# Tuning a nanobody against a DUSAM domain

The target is a DUSAM domain-containing protein from Archangiaceae. Its binding site is mostly helical, with adjoining loops.

Target sequence: MNEPHDWDKVLGLYARLERNEAIEPNADVHALCRRVARDVAISDDDAERALLTTQGTETLVREMRRRIFEGSRRLSRAFAESDRRKKSGDVAGAREVLEGVLAVEIVPLYRQHATTMLDYVDDPED

Starting nanobody: DVQLVESGGGLVQPGGSLRLSCAYSGSGFSIIVWDWYRQAPGKERELVAGIVDADSFYADSTNYADSVKGRFTISRDSAKNTVYLQMNSLKPEDTAVYYCNAEASDRFLFFEYWGQGTQVTVSS

Both chains are numbered sequentially, without antibody numbering conventions. All structures and binding effects here are computed, not measured in a laboratory. Each candidate makes replacements in the binder and is compared with the incumbent, the best design so far.

## S56W

What happens when a small CDR2 serine becomes tryptophan?

Prediction: The replacement is predicted to weaken binding and is dropped. Serine grazes target K9, whereas tryptophan rests against it, so added contact alone does not ensure a gain.

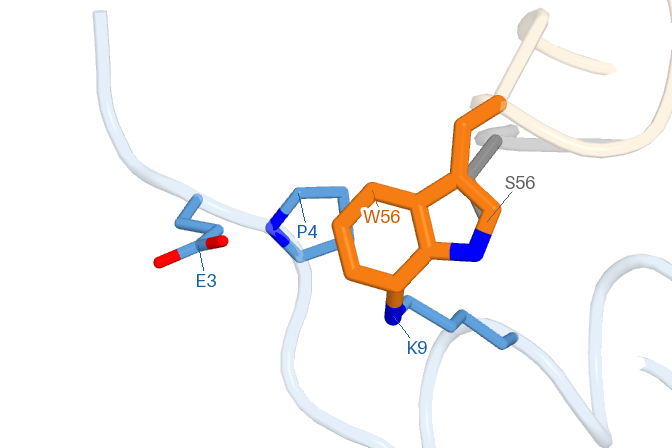
S56W near target E3, P4 and K9, with the old side chain gray, the new one orange and target residues blue. Here and below, any dashes link polar atoms that lie close in one sampled model; a bond that most other predictions lack is treated as absent in the text.

## D53Y, A54Y and Y58G

Can CDR2 trade one tyrosine for two elsewhere?

Prediction: The predicted effect is negative, and the incumbent stays. The new tyrosines only brush the target's N-terminal region, while glycine gives up Y58's packing against target L13 and R16. That loss may contribute, though it is not isolated.

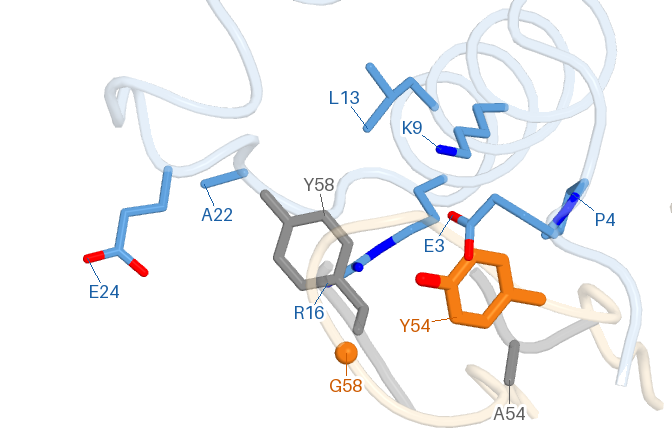
A54Y and Y58G near target P4, K9, L13 and R16.

## S30N, Y58W and L109N

How does one replacement in each CDR fare?

Prediction: The combination is predicted to weaken binding greatly and is discarded. Originally, binder S30 skims target D8, Y58 meets target L13 and R16, and binder L109 meets target S72. The candidate cannot be reliably placed on the target, leaving the cause unclear.

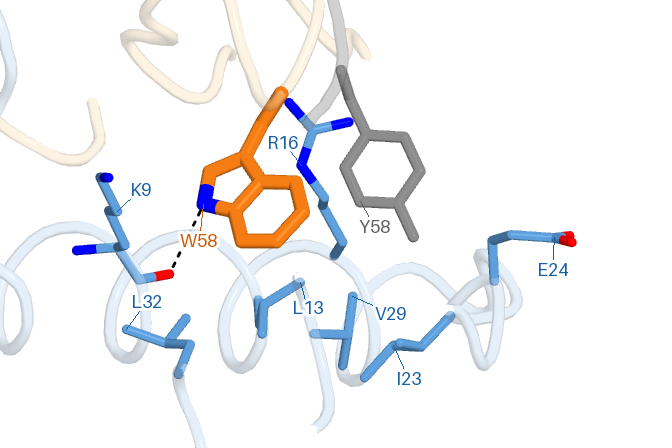
Y58W near target L13, R16 and E24.

## G50P

What does proline do in place of this CDR2 glycine?

Prediction: It is predicted to be very harmful and is rejected. Glycine makes no lasting target contact, yet with proline the binding arrangement becomes uncertain. Proline's restricted backbone may distort the binder.

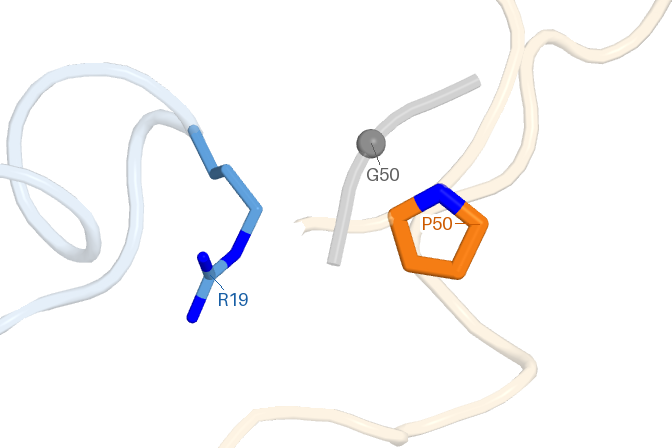
G50P near target R19.

## I32M

Can methionine stand in for isoleucine in CDR1?

Prediction: The predicted effect is strongly negative, so isoleucine stays. Both side chains lie against target D8 and L11, although binder F108 loses its packing with target Y110. Methionine's extra length may fit poorly, but the contacts hardly explain so large a setback.

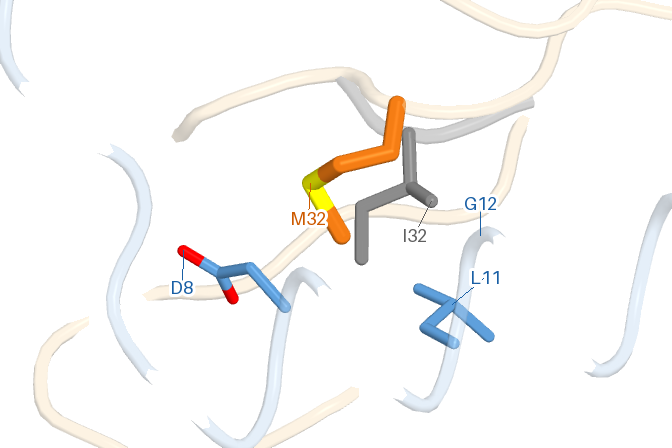
I32M beside target D8, L11 and G12.

## S56T, F108P and F110Y

What follows from threonine in CDR2 with proline and tyrosine in CDR3?

Prediction: Together they are predicted to strengthen binding greatly, and this candidate becomes the incumbent.

Binder Y110 keeps phenylalanine's contacts with target W7, L11, I68 and F69 and its backbone hydrogen bond to target S72. It also hydrogen-bonds to target D8, which binder S105 ceases to do. Binder P108 retains contact with target L109 and H113 and a backbone bond to target Y110, while T56 lightly touches target P4 and K9.

Tyrosine plausibly suits a hydrophobic patch with an acidic edge, and proline may steady the loop, but the credit cannot be divided.

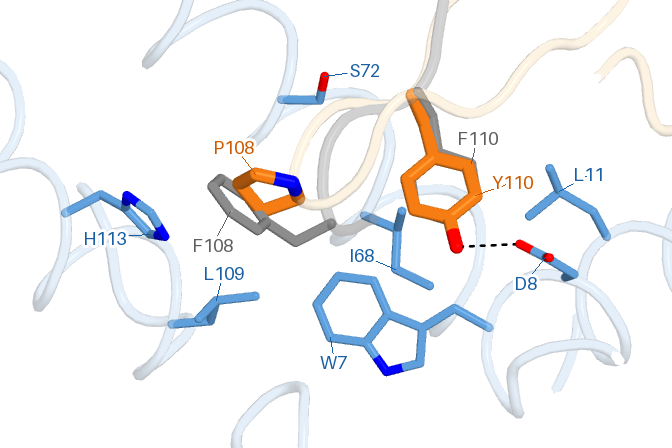
F110Y and F108P among target W7, D8, L11, I68, S72, L109 and H113.

## D55E, S105D and P108I

How do a longer acid in CDR2, plus an acid and isoleucine in CDR3, compare?

Prediction: The set is predicted to be harmful and is not kept. E55 gains only faint contact with target K9 and R16. D105 sits near target D8, where like charges may repel. I108 still meets target H113 but loses proline's contact with target L109 and backbone bond to target Y110.

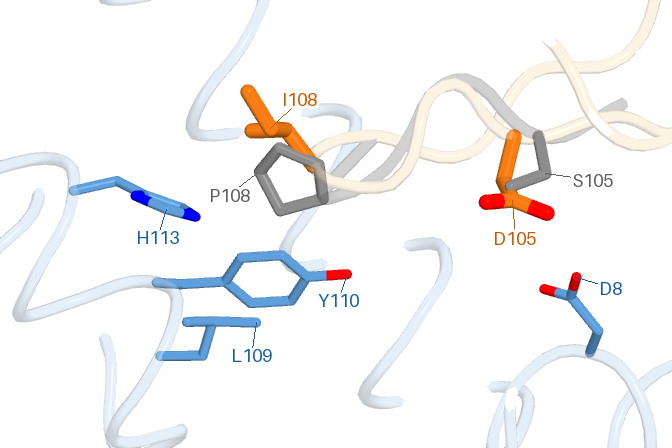
P108I and S105D near target D8, L109, Y110 and H113.

## V52Y

What if this CDR2 valine becomes a large aromatic?

Prediction: The predicted effect is neutral, so valine remains. Tyrosine turns glancing contacts with target G12, A15 and R19 into fuller packing, while binder I51 loses its backbone bond to target R19. The changes may offset each other.

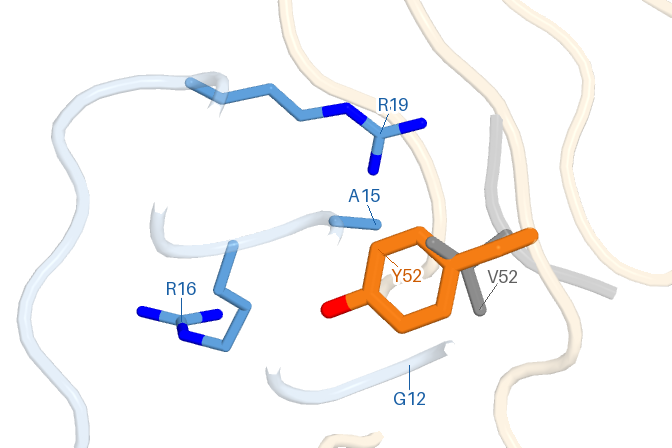
V52Y beside target G12, A15, R16 and R19.

## I32A, I51T and F111I

What comes of shrinking a side chain in each CDR?

Prediction: The trio is predicted to be harmless but no improvement, and the incumbent holds. A32 loses target D8 and only skims target L11, which binder V33 now meets, perhaps compensating. T51 preserves the backbone bond to target R19, and position 111 touches the target only lightly before and after.

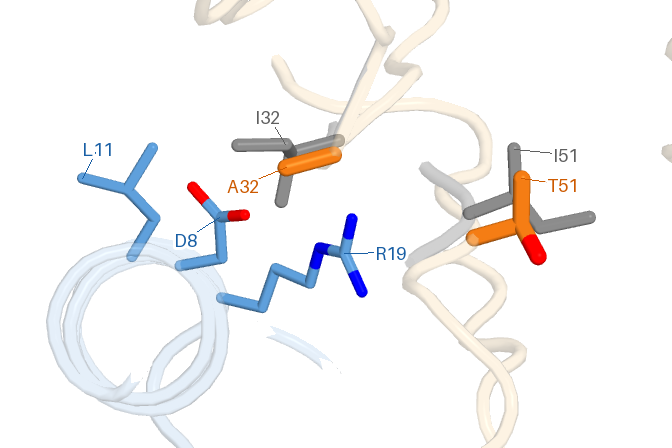
I32A and I51T near target D8, L11 and R19.

## F57L

How does leucine compare with phenylalanine at this CDR2 position?

Prediction: Binding is predicted to stay about the same, and F57 remains. The ring reaches target K9, L13, D28, V29 and L32, whereas leucine keeps only L13. That broad contact appears dispensable.

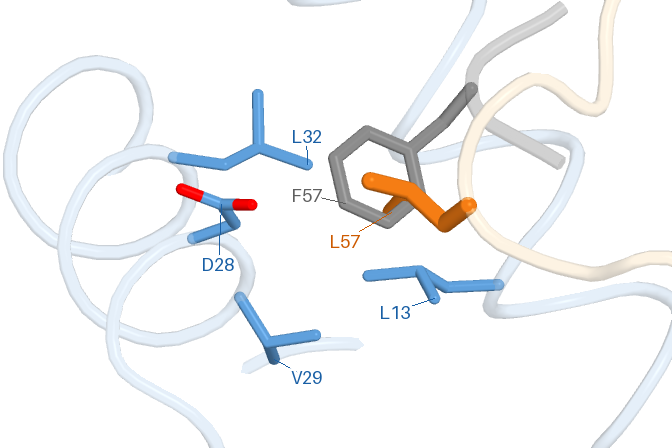
F57L near target L13, D28, V29 and L32, with the old binder laid onto the new pose.

## V52N

What about a small polar side chain at CDR2 position 52?

Prediction: Asparagine is predicted to be helpful and joins the incumbent. It brushes target G12, R16 and R19, where valine brushed G12, A15 and R19. Binder F111 settles against target S76, while binder I51 loses its bond to R19. An amide may suit the arginine-rich surroundings, but the contacts offer no clear explanation.

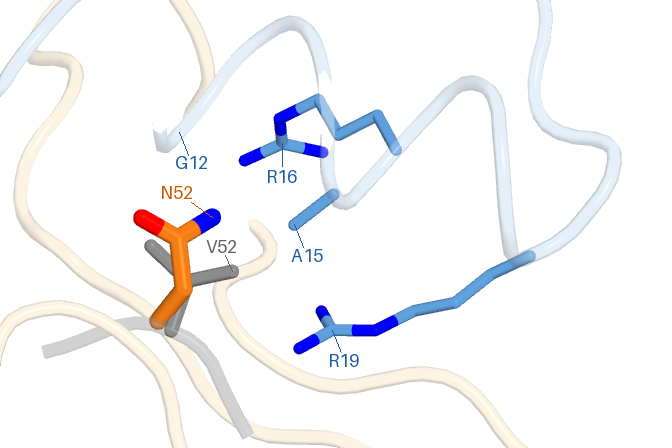
V52N beside target G12, A15, R16 and R19.

## A54V

Does a branched side chain in place of this CDR2 alanine matter?

Prediction: The predicted effect is negligible, and alanine stays. A54 now rests against target D8, and valine meets target P4 instead, apparently an even trade.

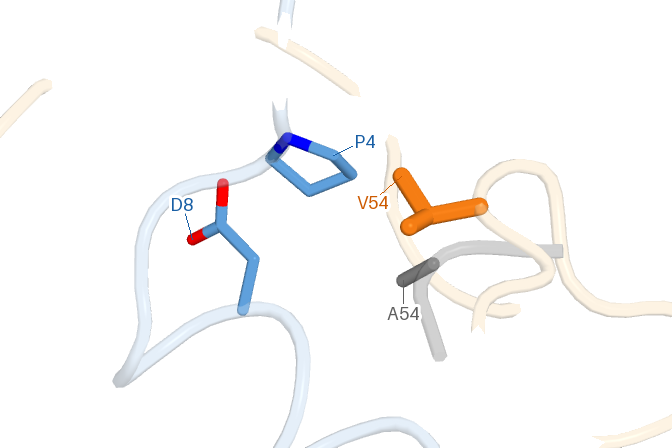
A54V near target P4 and D8.

## A54F, E103L and Y110I

What happens with more hydrophobic side chains in CDR2 and CDR3?

Prediction: The combination is predicted to weaken binding sharply and is dropped. F54 adds contact with target P4. L103 gains target L11 but forfeits glutamate's salt bridge to target R65. Binder I110 keeps target L11 and F69 but loses W7, I68 and the hydrogen bond to D8. Either CDR3 loss could matter, and neither is tested alone.

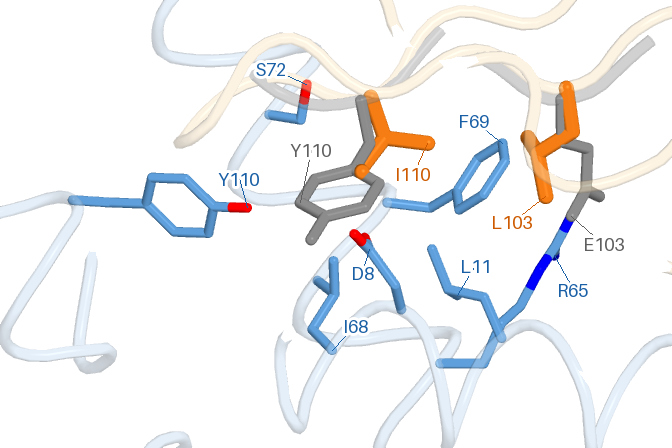
Y110I and E103L among target D8, L11, R65, I68 and F69.

## I32V

What does removing one carbon from the CDR1 isoleucine do?

Prediction: It is predicted to be harmless without helping, so I32 stays. Valine preserves the contacts with target D8 and L11, suggesting that this spot tolerates shortening better than lengthening.

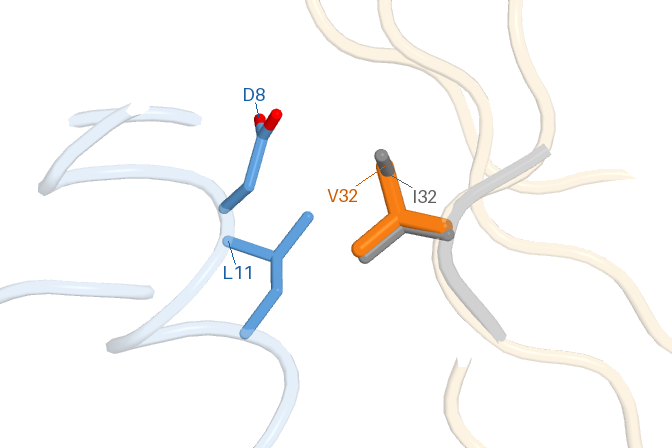
I32V beside target D8 and L11.

## F57I

How does isoleucine fare at CDR2 position 57?

Prediction: Predicted binding is essentially unchanged, and the incumbent stands. Isoleucine keeps target L13, D28 and V29 but loses K9 and L32. As with leucine, the ring seems optional.

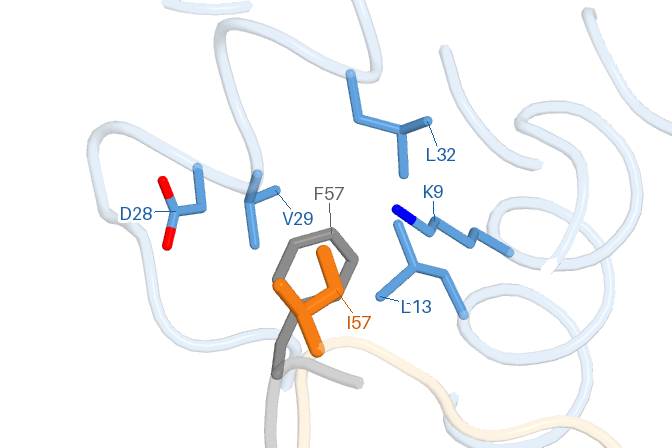
F57I near target K9, L13, D28, V29 and L32.

## F57K

And what about a positive charge there?

Prediction: The predicted effect is neutral, and phenylalanine is retained. Lysine gives up the ring's packing and merely grazes target D28. Binder Y58 picks up target V29 while losing R16 and E24. The contacts do not explain this tolerance.

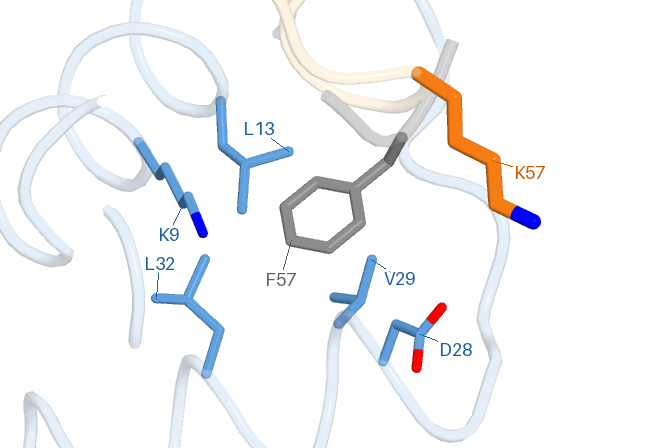
F57K near target K9, L13, D28, V29 and L32.

## What this target wants

The best design carries S56T, F108P, F110Y and V52N. It is predicted to bind far better than the start, with a confidently modelled interface.

Final nanobody: DVQLVESGGGLVQPGGSLRLSCAYSGSGFSIIVWDWYRQAPGKERELVAGINDADTFYADSTNYADSVKGRFTISRDSAKNTVYLQMNSLKPEDTAVYYCNAEASDRPLYFEYWGQGTQVTVSS

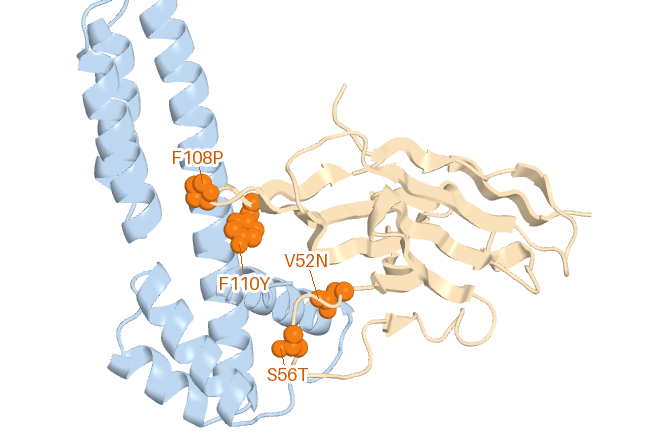
The final complex, with the target pale blue, the binder pale orange and side chains differing from the start as orange spheres.

In CDR3, the predictions favor tyrosine at binder position 110, covering target W7, L11, I68 and F69 and bonding to D8. They favor it alongside proline at 108, against target L109 and H113, and glutamate at 103, facing target R65. All this evidence comes from combined replacements.

Elsewhere in the binder, they favor isoleucine or valine at 32 and asparagine at 52, and are consistent with keeping Y58 against target R16. Binder D35 and D55 form salt bridges with target R19 and R16, though their individual worth is untested. Position 57 accepts varied side chains despite its broad contact.

The predictions argue against methionine at binder position 32, proline at 50 and tryptophan at 56. More tentatively, they discourage placing an acid beside target D8 or removing the ring at binder position 58 or 110.